# Mutating a minibinder against SepF

The target is cell division protein SepF from a Thermoplasmatales archaeon.

Target sequence: MINMFGRQKKGYIDLEETGVEKKEEAKMYVRIAEVHKYEDLKELIKHVYEGNMLVMDISPVSADSIEVERIINEMKRVASDVNGDIVGIDRNRFMITPAGVKVDRRKLKTY

Starting binder: NEDEDEEALKILLSIMQVILQWARNYMRKKSKKTGKSYTPTVTLTVSEDGNDYYIRIKLKDEDGNEEVILIADLRFDKN

All structures were modelled, and every effect on binding comes from a computed score rather than an experiment.

## Q21R

The first candidate changed Gln21, in the binder's first helix, which grazed target Lys102, Val103 and Asp104. Predicted binding was weaker than for the parent, the best design so far, so the mutation was dropped. Arg21 only brushed Lys102 and Val103, and a new salt bridge from binder Glu67 to target Lys27 did not compensate. A positive charge may be unwelcome beside Lys102.

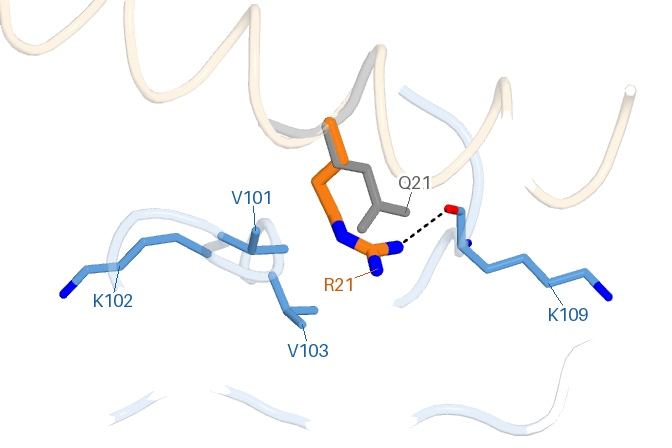
Q21R near target Val101, Lys102, Val103 and Lys109, with the old binder laid onto the new pose (old side chain gray, new orange, target blue). These views use one predicted model apiece and draw its polar contacts as dashes; a bond that most other predictions lack is treated as absent in the text.

## D77A

Binder Asp77, in a loop, sat near the like charge of target Glu34. Alanine was predicted to be harmless but no help, and the parent stayed. Ala77 made no steady contact, so the repulsion it removed was probably minor.

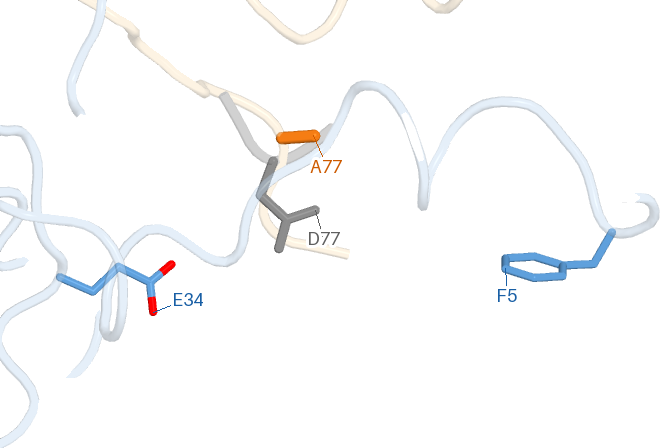
D77A with target Phe5 and Glu34.

## Q17L and I69V

Helix residue Gln17 rested against target Leu108, while Ile69, in the binder's third strand, formed backbone hydrogen bonds with target Lys27 and Met28. The pair was computed to be unfavorable and was discarded. Val69 kept those bonds, but Leu17 lost hold of Leu108. That loss may explain the result, though neither mutation was tried alone.

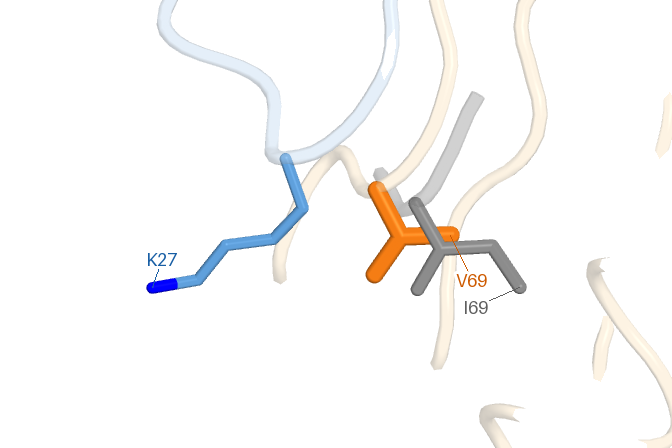
I69V beside target Lys27.

## A72E

Ala72, also in the third strand, lay against target Val30. Glutamate was expected to hurt greatly and was rejected. The candidate could not be placed on the target with confidence. A larger, charged side chain plausibly suits this close hydrophobic contact poorly.

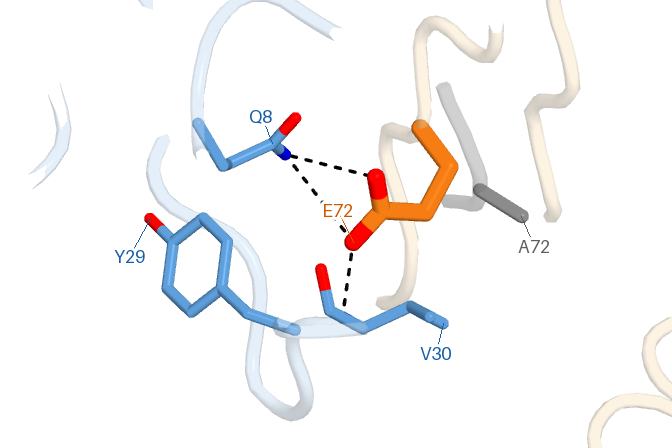
A72E with target Gln8, Tyr29 and Val30.

## I15Y

From the binder's helix, Ile15 pressed on target Val55. With tyrosine, predicted binding was far weaker, and isoleucine remained. No reliable binding pose emerged, perhaps because the long, polar-tipped ring did not fit where the compact, branched side chain had.

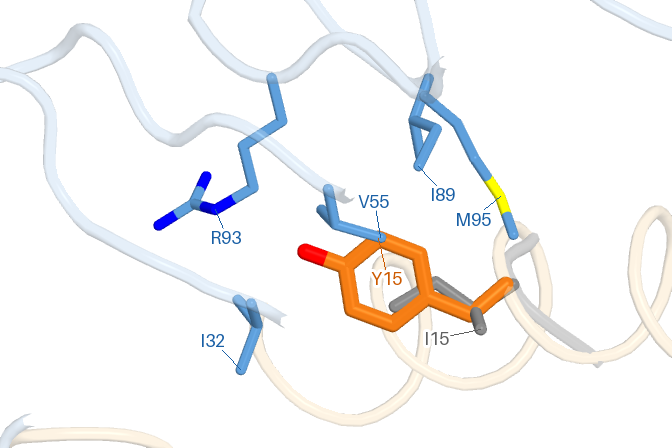
I15Y laid onto the earlier design's pose, with target Ile32, Val55, Ile89, Arg93 and Met95.

## Q21L and V68F

Gln21 skimmed the target's Lys102 to Asp104 stretch, and third-strand Val68 skimmed its loop from Glu24 to Lys27. This candidate was inferior by the score and was set aside. Phe68 settled against Glu24, while Leu21 had no lasting contact. Leucine cannot make glutamine's side-chain hydrogen bonds, but either mutation could have been responsible.

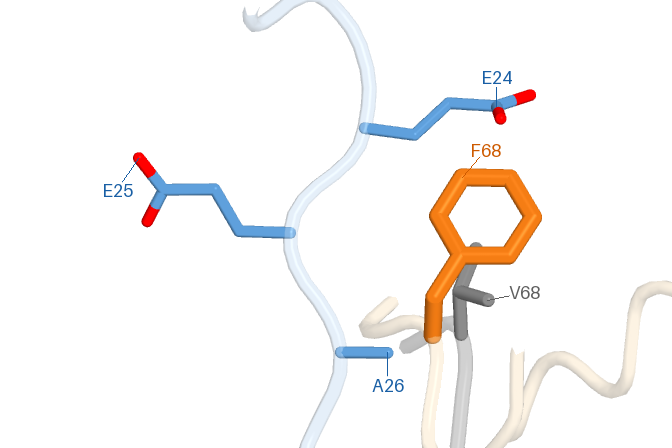
V68F beside target Glu24, Glu25 and Ala26.

## V68W

Here Val68, with its light contact along the same target loop, was changed alone. Tryptophan was predicted to be harmful and was not kept. Trp68 still only grazed the loop, although binder Ile19 gained packing against target Val30. The contacts leave the decline unexplained, but this largely charged loop seemed to offer no pocket for a big ring.

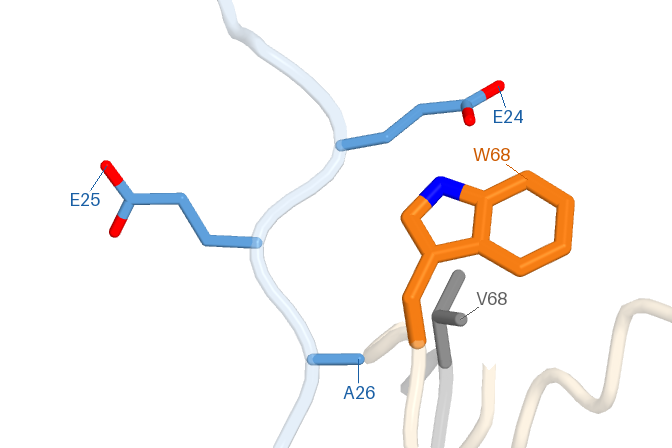
V68W beside target Glu24, Glu25 and Ala26.

## E7D and Q21R

Helix residue Glu7 formed a salt bridge with target Arg93, close to the like-charged Asp90, and Gln21 lightly met target Lys102 to Asp104. Together the mutations were expected to hurt, so the parent stood. The pose shifted, Arg21 brushed target Val101 and Lys102, and the bridge from binder Glu67 to target Lys27 reappeared. Asp7 lost its contacts, probably being too short to reach Arg93. Its share of the cost was unclear, since Q21R was unfavorable alone.

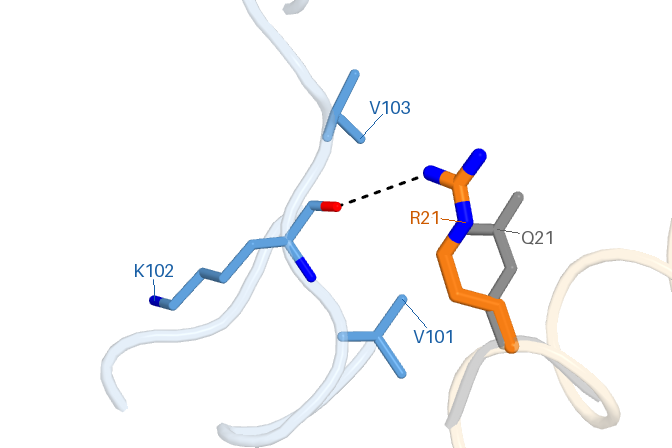
Q21R near target Val101, Lys102 and Val103, with the old binder laid onto the new pose.

## Q21R and R56Q

This candidate combined the mutation of lightly engaged Gln21 with one at Arg56, a second-strand residue that lay against target Glu24 and formed a salt bridge with it. Predicted binding weakened, and neither was retained. Arg21 had no steady partner, and neutral Gln56 merely grazed Glu24. Binder Ile71 also lost Glu24, while Val68 gained packing on target Ala26. The broken salt bridge may have contributed, but its effect could not be separated from that of Q21R.

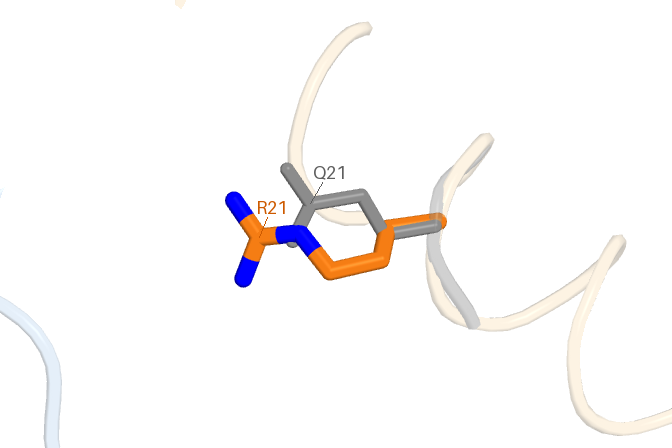
Q21R with the old binder laid onto the new pose and no target residue close enough to draw.

## I69K

Ile69 paired through its backbone with target Lys27 and Met28. Lysine was computed to be highly unfavorable and was abandoned. The model gave no trustworthy pose. Although the original bonds involved only the backbone, lysine favors strands less than isoleucine does and would bring a positive charge near Lys27, either of which could upset the pairing.

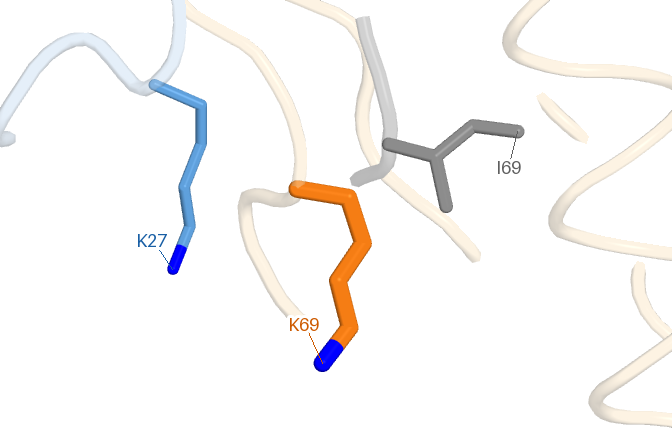
I69K beside target Lys27.

## R28V and K29E

In the binder's helix, Arg28 had no stable target contact and Lys29 just reached target Gly100. Predicted binding was essentially unchanged, leaving the parent in place. Neither new residue engaged the target, suggesting that these positions lay too far out for their charges to matter much.

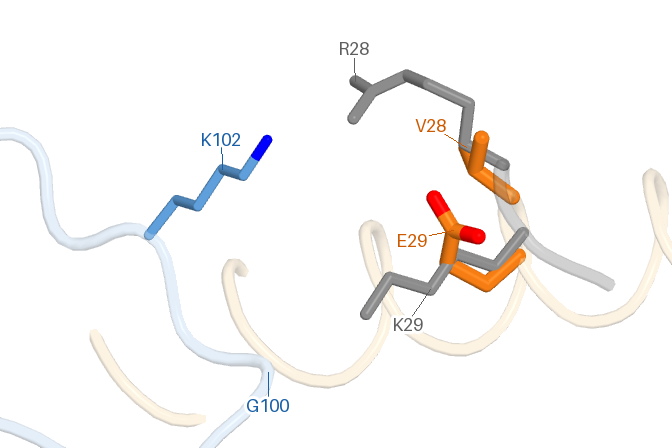
R28V and K29E with target Gly100 and Lys102.

## I19V and D73H

Helix residue Ile19 lightly touched target Val30, Met53 and Met95, and third-strand Asp73 grazed target Val30 and Ile32. The combination was inferior by the score and went no further. Val19 no longer reached Met95, while His73 kept the same faint contacts. The pose moved, separating binder Ile71 from target Glu24 and binder Asp77 from target Glu34. A looser fit may have been the cause, but it could not be assigned to one mutation.

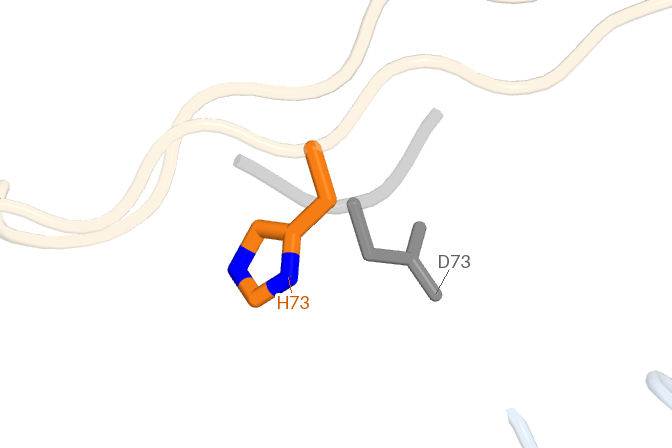
D73H with the old binder laid onto the new pose and no target residue close enough to draw.

## S14F

Ser14, in the binder's helix, made only glancing contact with target Ile89. Phenylalanine was expected to help, and this candidate became the parent. Phe14 packed against target Val87, Ile89 and Met95. Its ring probably covered a hydrophobic patch on the target's strands that the small, polar serine had left unused.

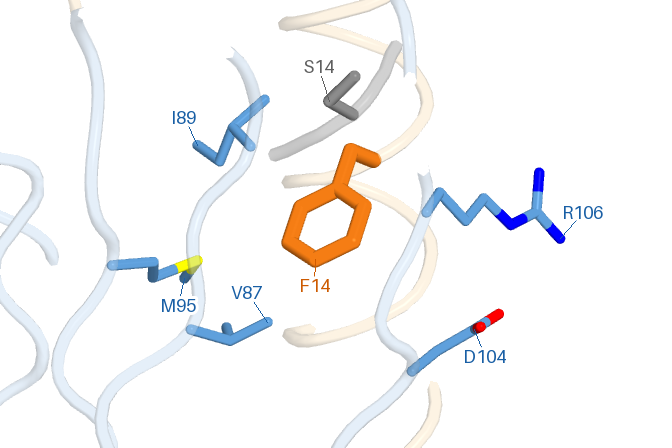
S14F with target Val87, Ile89, Met95, Asp104 and Arg106.

## E67I

Third-strand Glu67 only brushed target Lys27. On the parent carrying S14F, isoleucine was computed to be neutral and was not adopted. Ile67 made no persistent contact, implying that the glutamate had contributed little.

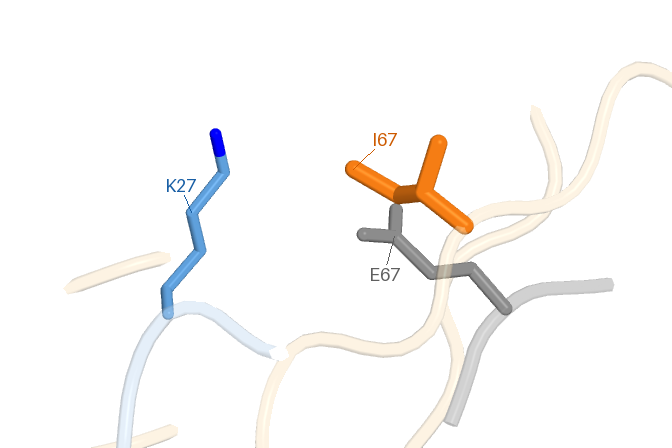
E67I beside target Lys27.

## I69T and A72F

Both mutations fell in the third strand, where Ile69 hydrogen-bonded to the backbone of target Lys27 and Met28, and Ala72 touched target Val30. The pair was predicted to be very harmful and was rejected.

In a shifted pose, Thr69 bonded to target Glu24 and Ala26 instead, and Phe72 lay on Met28. Binder Leu70 lost target Met28 and Val30, and binder Tyr26 lost target Lys27. Binder Gln17 and Gln21 gained hydrogen bonds to the backbone of target Lys109 and Asp104, respectively, and binder Lys30 formed a salt bridge with target Glu24. These gains apparently could not offset a strand slipping out of register, which either mutation might have caused.

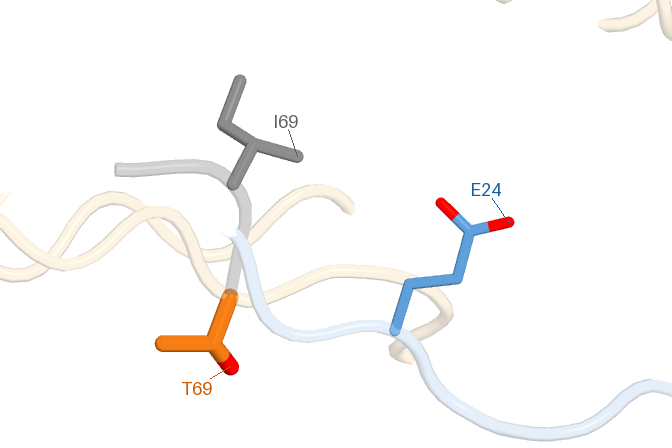
I69T near target Glu24, with the old binder laid onto the new pose.

## A8I and K10R

Neither Ala8 nor Lys10, both early in the binder's helix, had a steady target contact. Predicted binding was stronger, and both mutations joined S14F in the new parent. Ile8 and Arg10 also lacked steady partners, so the contacts did not explain the gain, and neither could be credited alone.

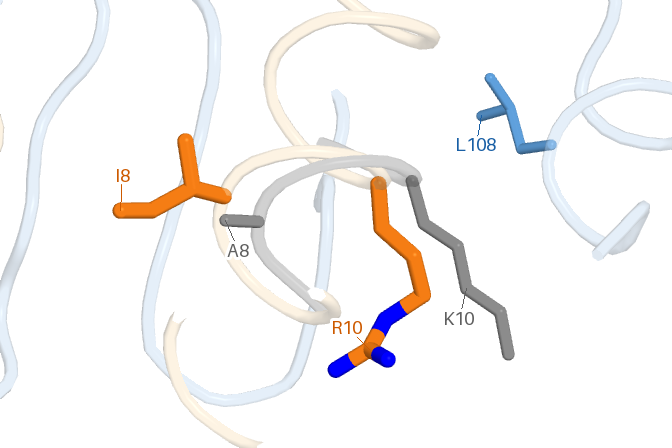
A8I and K10R with target Leu108.

## I15L

In this parent, Ile15 nestled against target Val55 and Met95. Leucine was computed to be unfavorable, so isoleucine stayed. Leu15 kept Met95 but lost Val55, and binder Ile11 lost its packing on target Ile89. Given the tyrosine result as well, this site seemed to depend on isoleucine's shape as much as its hydrophobicity.

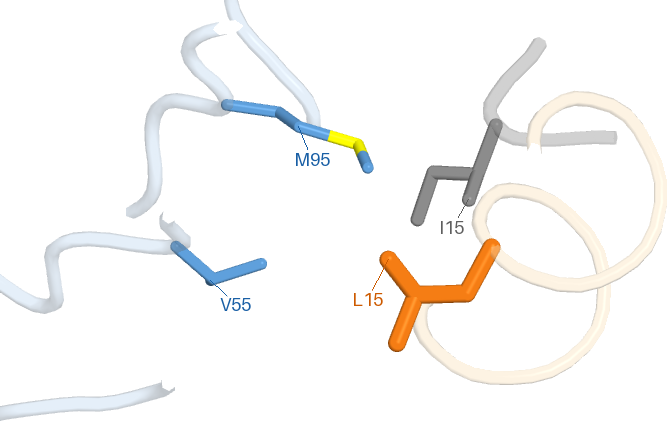
I15L with target Val55 and Met95.

## What the predictions favor against SepF

The best design carried A8I, K10R and S14F. It was far superior to the start by the score, with a confidently modelled interface.

Final binder: NEDEDEEILRILLFIMQVILQWARNYMRKKSKKTGKSYTPTVTLTVSEDGNDYYIRIKLKDEDGNEEVILIADLRFDKN

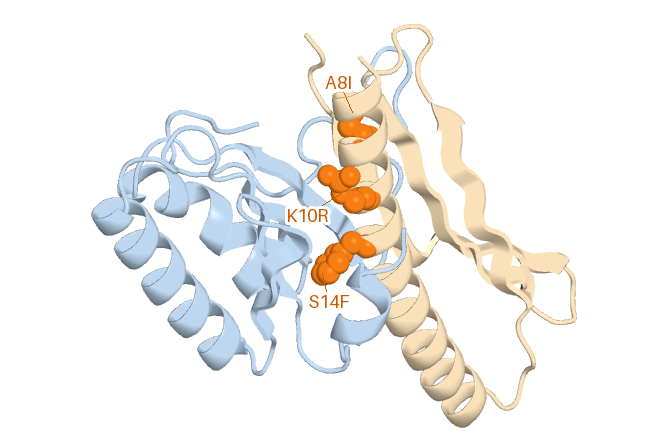
The final complex, with the target pale blue, the binder pale orange and side chains that differ from the start as orange spheres.

The predictions favor a helix with well-fitted hydrophobic side chains: phenylalanine at binder position 14 against target Val87, Ile89, Met95 and Leu108, and isoleucine at 15 against Val55 and Met95. Binder Ile11, Val18 and Trp22 extended this surface but were never varied. Glutamine was preferred at 21, where it finally hydrogen-bonded to the backbone of target Lys102.

They also favor a strand that pairs with the backbone of target Lys27, Met28 and Val30 through binder Ile69 and Ile71, with Leu70 and a small Ala72 packing on Val30. Salt bridges from binder Glu7 to target Arg93 and binder Arg56 to target Glu24 appear worth keeping, though neither was tested alone.

The modelled results argue against tyrosine or leucine at binder position 15, arginine at 21, large rings at 68, lysine at 69 and glutamate at 72. Removing or reversing peripheral charges at 28, 29, 67 and 77 offered no predicted benefit.